The binding site considered here mixes two kinds of chemistry. Methionine, leucine and isoleucine side chains on a group of β-strands offer greasy surface, while glutamates and an arginine lie close by. A binder has to cover the nonpolar parts without stripping water from polar groups that it cannot satisfy.

The target is the putative transcriptional regulator PhnF from Pseudomonadota: MMTARRSNTANSLTPEKRNGALMWQQIANTLGTEIRDRNFSATGKLPGESELAERFGVKRHTLRQAVAALQVQGLVRVEPGRGTFVQNDLLNYPLSRRTRYGDNLRAQGLQPGKQLLTAMEIPAPEHVAEQLKIQSGAAVLMIQTLDEADDQPIGLATSYYPAARFNGLLERLGDGSQISDILRHFGVADFVRAKSCITTQMPSEETARLLKQSVLRPLLCVENLDVDMNGVPVKYGETLFCGDRVQLAVTSGENS

The starting binder is a nanobody (VHH): QVQLVESGGGLVQAGGSLRLSCAASGRTRRFVLVGWFRQAQGKEREFVATIIWTIDSPYYTNSVKGRFTISRDDATNTVYLQMNSLKPEDTAIYYCAAAEFFLVIRPGDPDSYKYWGQGTQVTVSS

Computed backbone of the complex, before any changes:
Amino acid sequence: MMTARRSNTANSLTPEKRNGALMWQQIANTLGTEIRDRNFSATGKLPGESELAERFGVKRHTLRQAVAALQVQGLVRVEPGRGTFVQNDLLNYPLSRRTRYGDNLRAQGLQPGKQLLTAMEIPAPEHVAEQLKIQSGAAVLMIQTLDEADDQPIGLATSYYPAARFNGLLERLGDGSQISDILRHFGVADFVRAKSCITTQMPSEETARLLKQSVLRPLLCVENLDVDMNGVPVKYGETLFCGDRVQLAVTSGENS
Amino acid sequence: QVQLVESGGGLVQAGGSLRLSCAASGRTRRFVLVGWFRQAQGKEREFVATIIWTIDSPYYTNSVKGRFTISRDDATNTVYLQMNSLKPEDTAIYYCAAAEFFLVIRPGDPDSYKYWGQGTQVTVSS
């Protein structure tokens, strides 16, 4: 025989009791699990505070503490007068021969951005020289950017260009100039991505700080080799994407 | 207001070891290179070793590869140069140097480095 519904009993859907100061933590953990399990995906929002407080058998201030904790964790966004929204939409990032980062983000209603972090000429690390098909230790131009969508970091990109071919590229970098425009100056009117390799890794403290994410959350690492229309390497790149904010997409049968 | 303070220099016999320290203070979060140069009596200042901060990669001049190791401790903003198998030709004043972002940076070029320490003498006797 089933017990009565929770409205009149202390032991129905009420979380396991502790001191009153800890009830909000158990509620936050329960809602966090339900968010990760996509239980609110149809509406994209939590039920209202009154409904949740009734569900958990708590006063509204205790529920507000739980929701505030979820907001600090980045799992929800509270919009006054509109409700509490689940924050778990992933940015779609297509991998193709001619990935158009800015246009793809704008098609998703997002404002693309890049912040130049470092630009220097260095001796090529061995793996970079192998990918670019240049002598070990030959000079490369290293450019590192923080890639953004709506001013939020989504990736840390490190790109390497053969210095012998692109001598003067670093001097031509300036506010608003696109690398593609600079490459056209060096006679590279078009280029394609010859391959992409995807792995995962955990961020260093510095990478996590730049990406504004926890060191405990993984990254998607994408290595790209770009070649000119004669198949000669132009750029080797490594991008570390926030795994919690970005999904990588490949469409079967794409040829361009 | 950036300051670099070297320590750990001294007199050592050939074959011995020293560890140099460079403590950085002030606005250090803008550094992209931190490294070491040296100047022997009557010679030009020459590159020894540096760390490329953003990829955590050390670079060395050829004459010290395998003998010297550069490392960093981010908690204390300190860069170390462990010098092993020292030779009389390693005798020099050793300078810590740091670079902030600049559009064209070359790790072995002293002109890429904005901040310099006072130097610490290393003397290797035969």

Numbering runs sequentially along each chain and follows no antibody scheme. All structures and binding effects here are computed, so experiments might show something different. Each design makes one replacement in the parent sequence, meaning the best binder up to that point.

At the outset, the binder's CDR3 lies along the target stretch from L116 to I122. The binder's V32 and L33 in CDR1 and I52 in CDR2 gather around target M120, while its R29 rests against target R209.

If the binder is given F102G in CDR3, it is predicted to bind the target better. The phenylalanine only grazes target A119, whereas the glycine forms a backbone-to-backbone hydrogen bond with target L117. Removing the ring probably lets the main chain reach the target strand. The binder's F101 loses contact with target A119 and its R106 no longer packs against target E121, but the balance is favorable, and this design becomes the parent sequence.

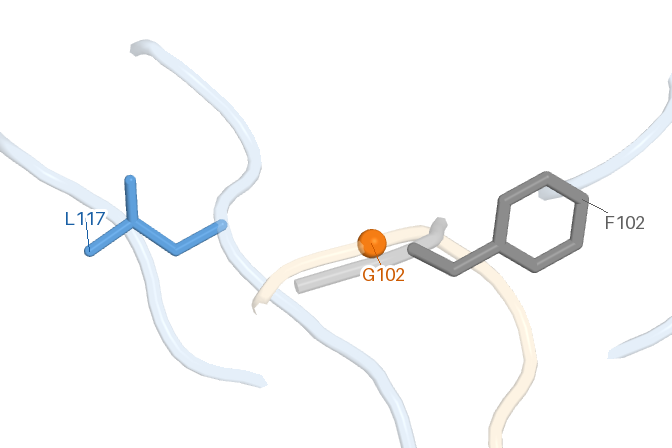
F102G near target L117, with the old binder laid onto the new pose, the old side chain in gray, the new residue in orange and the target in blue. In every panel, a dashed line is a polar contact in that particular model; some don't hold up in repeat predictions, and the text doesn't count them.

The CDR3 replacement P107G is expected to weaken the complex greatly. The proline lies against target M120 and I122, and with glycine the binder cannot be placed reliably on the target. Proline supplies a nonpolar ring and restrains the backbone, and losing either could explain the result. The parent sequence keeps P107.

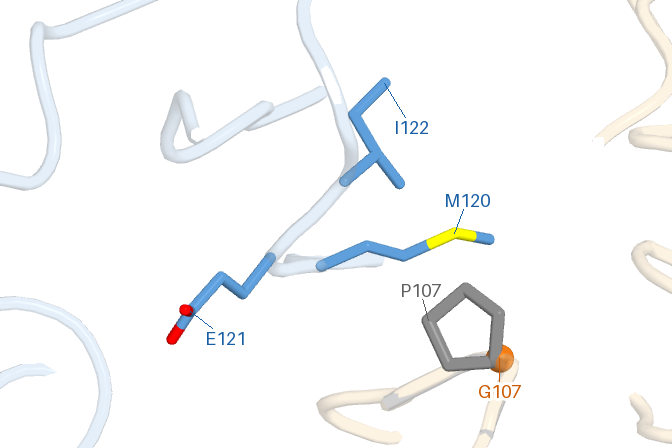
P107G, with the variant laid onto the earlier design's pose beside target M120, E121 and I122.

Where G102L is made, the binder's predicted affinity slips. The backbone hydrogen bond to target L117 disappears, and the leucine merely brushes target A119, as the phenylalanine did. A bulky side chain here seems to cost a main-chain interaction while burying little in return. G102 stays.

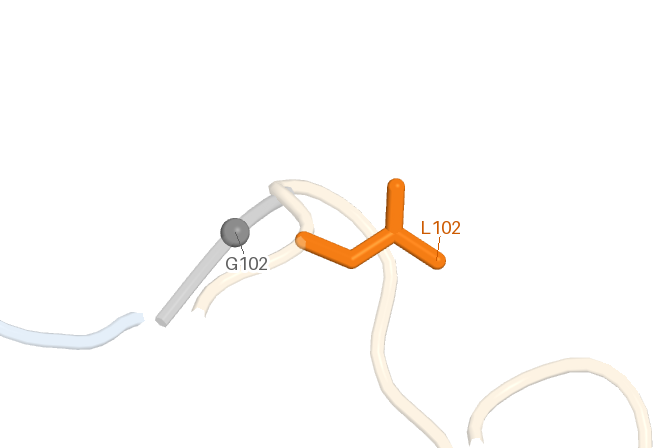
G102L, with the old binder laid onto the new pose and no target residue near enough to draw.

As a variant of the parent sequence, Y59W in CDR2 is predicted to be about as effective a binder. The tyrosine touches target I122 and P123, and the tryptophan keeps only P123. Elsewhere, the binder's G102 and V104 gain backbone hydrogen bonds with target A119, with no clear net benefit. Either aromatic ring appears able to cover the target's proline, and the replacement is not carried forward.

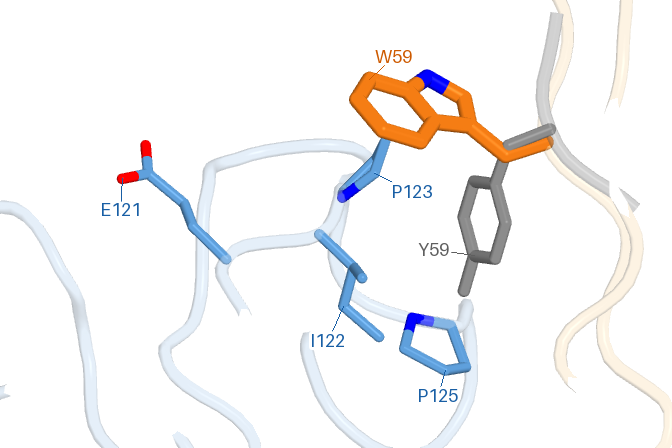
Y59W beside target E121, I122, P123 and P125.

With V32F in CDR1, the binder is predicted to bind less well. The valine sits against target T118 and M120, and the phenylalanine retains both while also reaching M142. The added contact does not explain the decline, though a large, rigid ring may crowd a space that valine already fills. The parent sequence keeps V32.

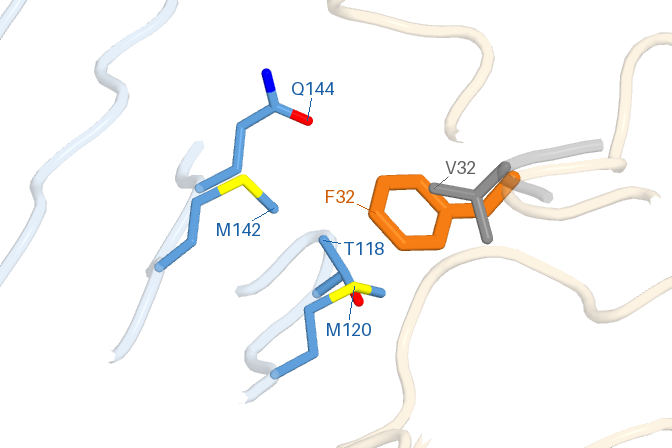
V32F among target T118, M120, M142 and Q144.

T54I in CDR2 is expected to leave the strength of the complex essentially unchanged. The threonine hydrogen-bonds to target Q144, while the isoleucine simply rests against it. The hydrogen bond may be worth little more than the bonds to water it displaces, so a nonpolar contact can stand in for it. T54 is retained.

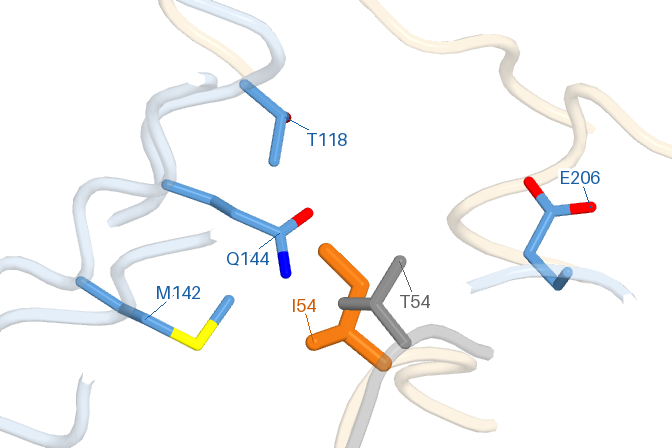
T54I with target T118, M142, Q144 and E206.

Where I105S is made in CDR3, the predicted affinity climbs sharply. In the parent sequence, the isoleucine leans on target M120 and its backbone hydrogen-bonds with that of target A119. The serine gives up the M120 contact and pairs its backbone with target E121, while the binder's G102 gains a backbone bond to A119. In CDR1, R29 leaves target R209, and R30 forms a salt bridge with target E206, close to the like charge of R209.

No bond from the serine hydroxyl is seen, so the gain plausibly comes from a smaller side chain letting CDR3 line up better along the target strand. This design, carrying F102G and I105S, becomes the parent sequence.

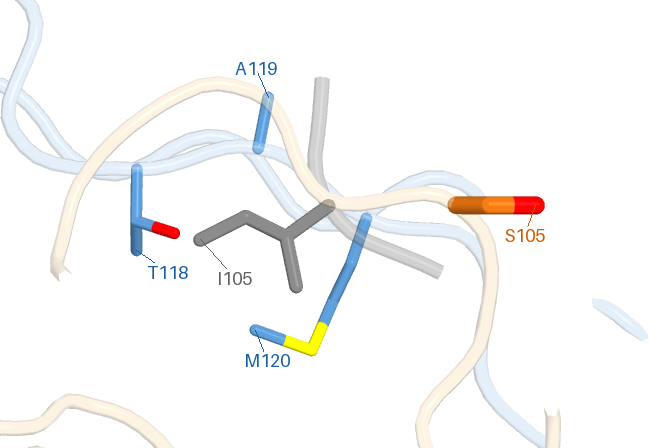
I105S alongside target T118, A119 and M120.

As a variant of this parent sequence, P107K is predicted to be a much weaker binder. The proline's contact with target I122 gives way to a glancing one between lysine and target E121, and the binder shifts position. Its V32 leaves target M120 and R30 loses the salt bridge to target E206. New contacts from its R29, W53 and T54 to target R209, E206 and L210, respectively, do not compensate. Glycine and lysine both lack proline's compact, rigid ring, which suggests that the ring helps seat the loop. P107 stays.

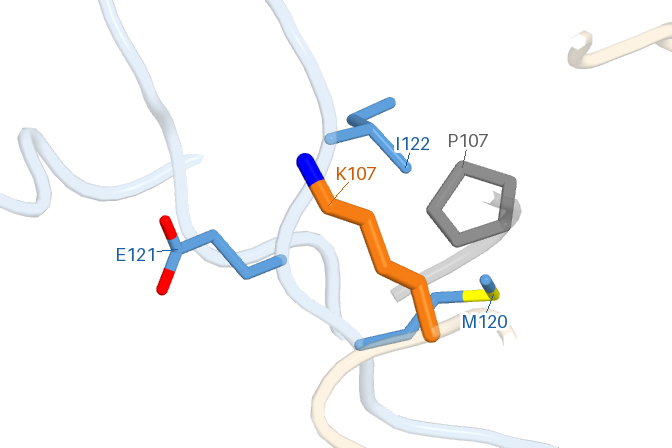
P107K near target M120, E121 and I122.

If the binder is given G102A, it is expected to bind the target worse. The glycine's backbone now hydrogen-bonds to target L117, T118 and A119, whereas alanine makes only faint contact with A119. In CDR2, T54 also loses its bond to target Q144 and Y59 leaves target I122. Even a methyl group seems too much, either because it blocks close approach or because the loop needs backbone angles that favor glycine. The replacement is dropped.

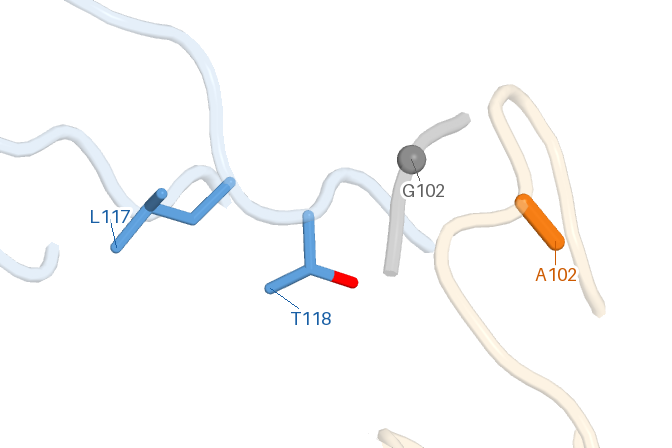
G102A next to target L117 and T118.

P110L in CDR3 is expected to make little difference to the complex. Neither residue touches the target consistently, which probably explains why this proline can be exchanged when P107 cannot. In CDR1, R29 moves against target R209 and R30 loses its salt bridge with target E206, at no evident overall cost. The parent sequence is unchanged.

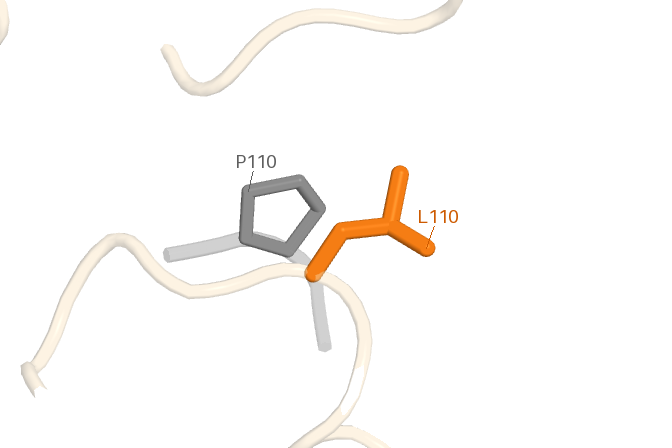
P110L, with no target residue close enough to be shown.

Where R30N is made in CDR1, the predicted affinity is roughly preserved. The arginine bridges to target E206 but also lies against the positively charged target R209, so attraction and repulsion may largely cancel. The asparagine has no lasting contact with the target, and the binder's R29 takes up the place against R209, adding a hydrogen bond through the backbone. R30 is kept.

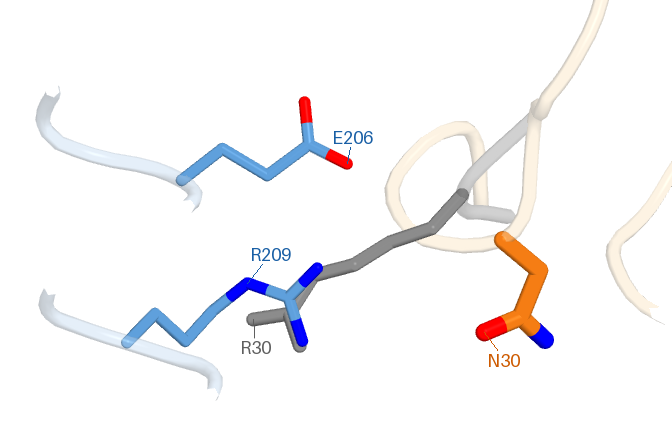
R30N with target E206 and R209.

As a variant of the parent sequence, V104N in CDR3 is predicted to be a weaker binder. Both residues keep the backbone hydrogen bond to target A119, but valine contacts target M120 while asparagine lies against target L170. The binder's I52 also leaves M120, and its T54 loses the bond to target Q144. Gains elsewhere, including a hydrogen bond from R30 to Q144 and a salt bridge from the binder's R72 to target E206, do not make up for this. A polar amide probably suits the surroundings of the methionine less well than valine does, and V104 stays.

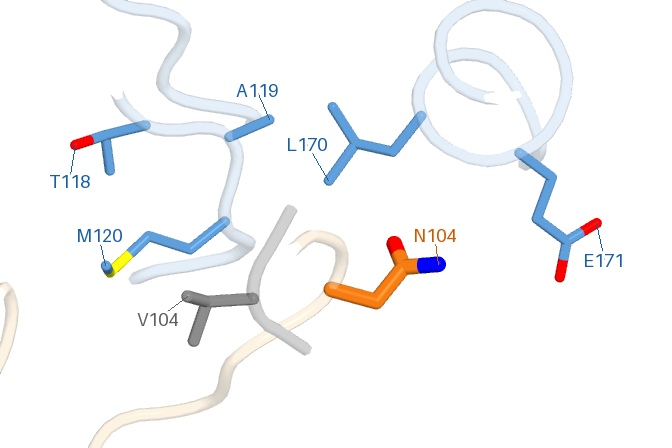
V104N with target T118, A119, M120, L170 and E171.

Given R106I in CDR3, the binder is predicted to bind far worse. The arginine lies along target E121 and forms a salt bridge with it, and with isoleucine no dependable bound arrangement emerges. Isoleucine cannot pair with the carboxylate, so the lost charge is a reasonable explanation, although the shorter, branched shape may also matter. The parent sequence keeps R106.

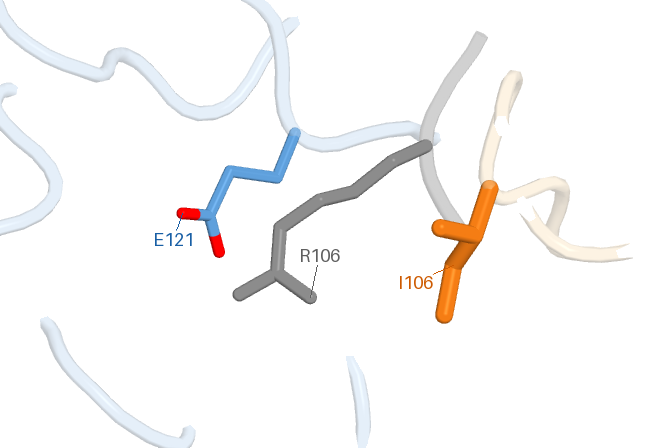
R106I beside target E121.

G102R is expected to weaken the complex. The glycine's backbone bonds to target L117, T118 and A119 vanish, and the arginine scarcely reaches A119. The binder's V32 also loses target T118, and its Y59 loses target I122. Small, aliphatic, aromatic and charged side chains have all fared worse than glycine here, which suggests that the trouble is having a side chain at all. G102 remains.

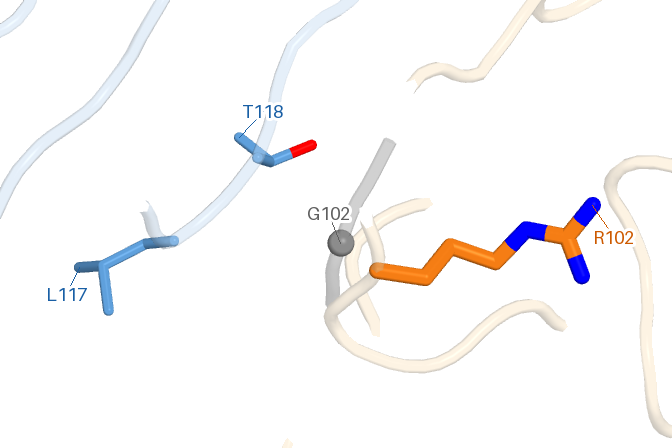
G102R near target L117 and T118.

Where V32A is made, the predicted affinity falls steeply. Alanine hardly reaches target T118 and M120, both of which valine contacts. The binder's G102 loses its bond to T118, and R30 its salt bridge to target E206. New CDR3 interactions, including a salt bridge from R106 to target E171, do not rescue it. Taken with V32F, this suggests a space of limited size that alanine underfills and phenylalanine overfills. V32 is retained.

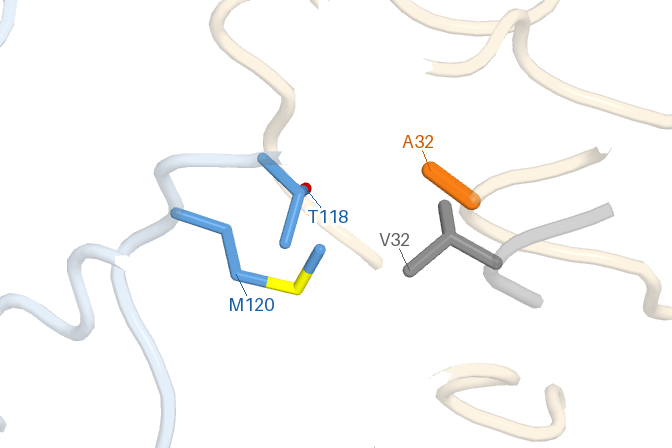
V32A beside target T118 and M120.

As a variant of the parent sequence, R30E is predicted to bind about equally well. The salt bridge to target E206 goes, as does the close approach to target R209, and the glutamate settles on no target partner. The binder's R29 again moves against R209. Positive, neutral and negative residues perform alike, so position 30 appears to contribute little overall. The replacement is not adopted.

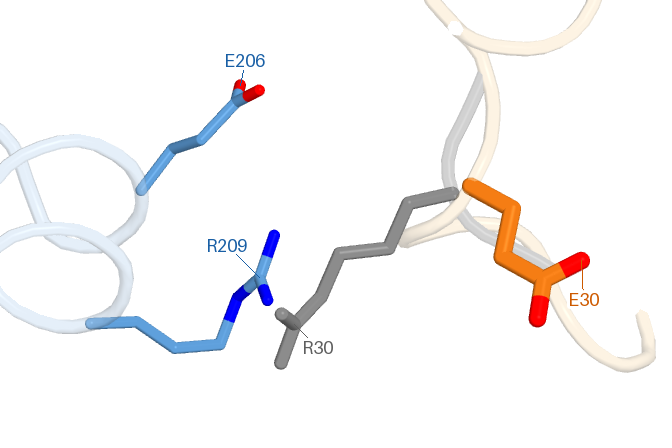
R30E with target E206 and R209.

The best design overall carries F102G and I105S and is predicted to bind far better than the starting nanobody, though its modelled interface is only moderately certain.

Its sequence is: QVQLVESGGGLVQAGGSLRLSCAASGRTRRFVLVGWFRQAQGKEREFVATIIWTIDSPYYTNSVKGRFTISRDDATNTVYLQMNSLKPEDTAIYYCAAAEFGLVSRPGDPDSYKYWGQGTQVTVSS

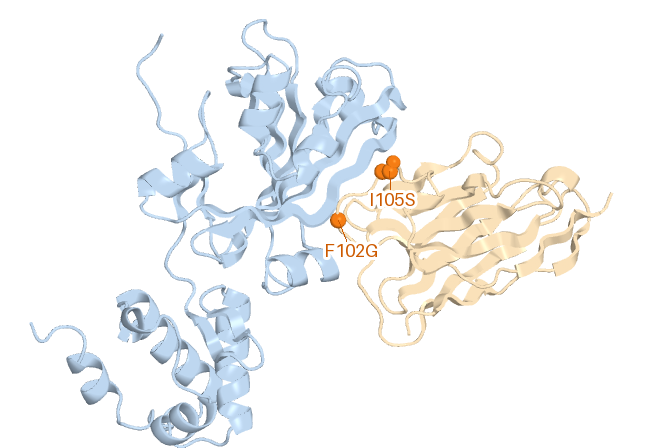
The whole final complex, with the target in pale blue, the binder in pale orange and the positions changed from the start as orange spheres.

The predictions favor a binder whose CDR3 backbone runs closely along the target strand from L117 to E121, hydrogen-bonding through binder positions 102, 104 and 105. That calls for glycine at 102, and serine does much better than isoleucine at 105. The nonpolar patch around target M120 and I122 is best served by compact binder side chains, with valine at 32 and 104 and proline at 107. L33 and I52 also contact this patch but have not been varied. Target E121 favors an arginine at binder position 106.

Binder positions 30, 54, 59 and 110 tolerate the replacements tried without gaining from them, and the salt bridge to target E206 appears dispensable. The predictions argue against any side chain at 102, a much larger or smaller residue at 32, a polar amide at 104, a nonpolar substitute for R106, and a flexible residue in place of P107.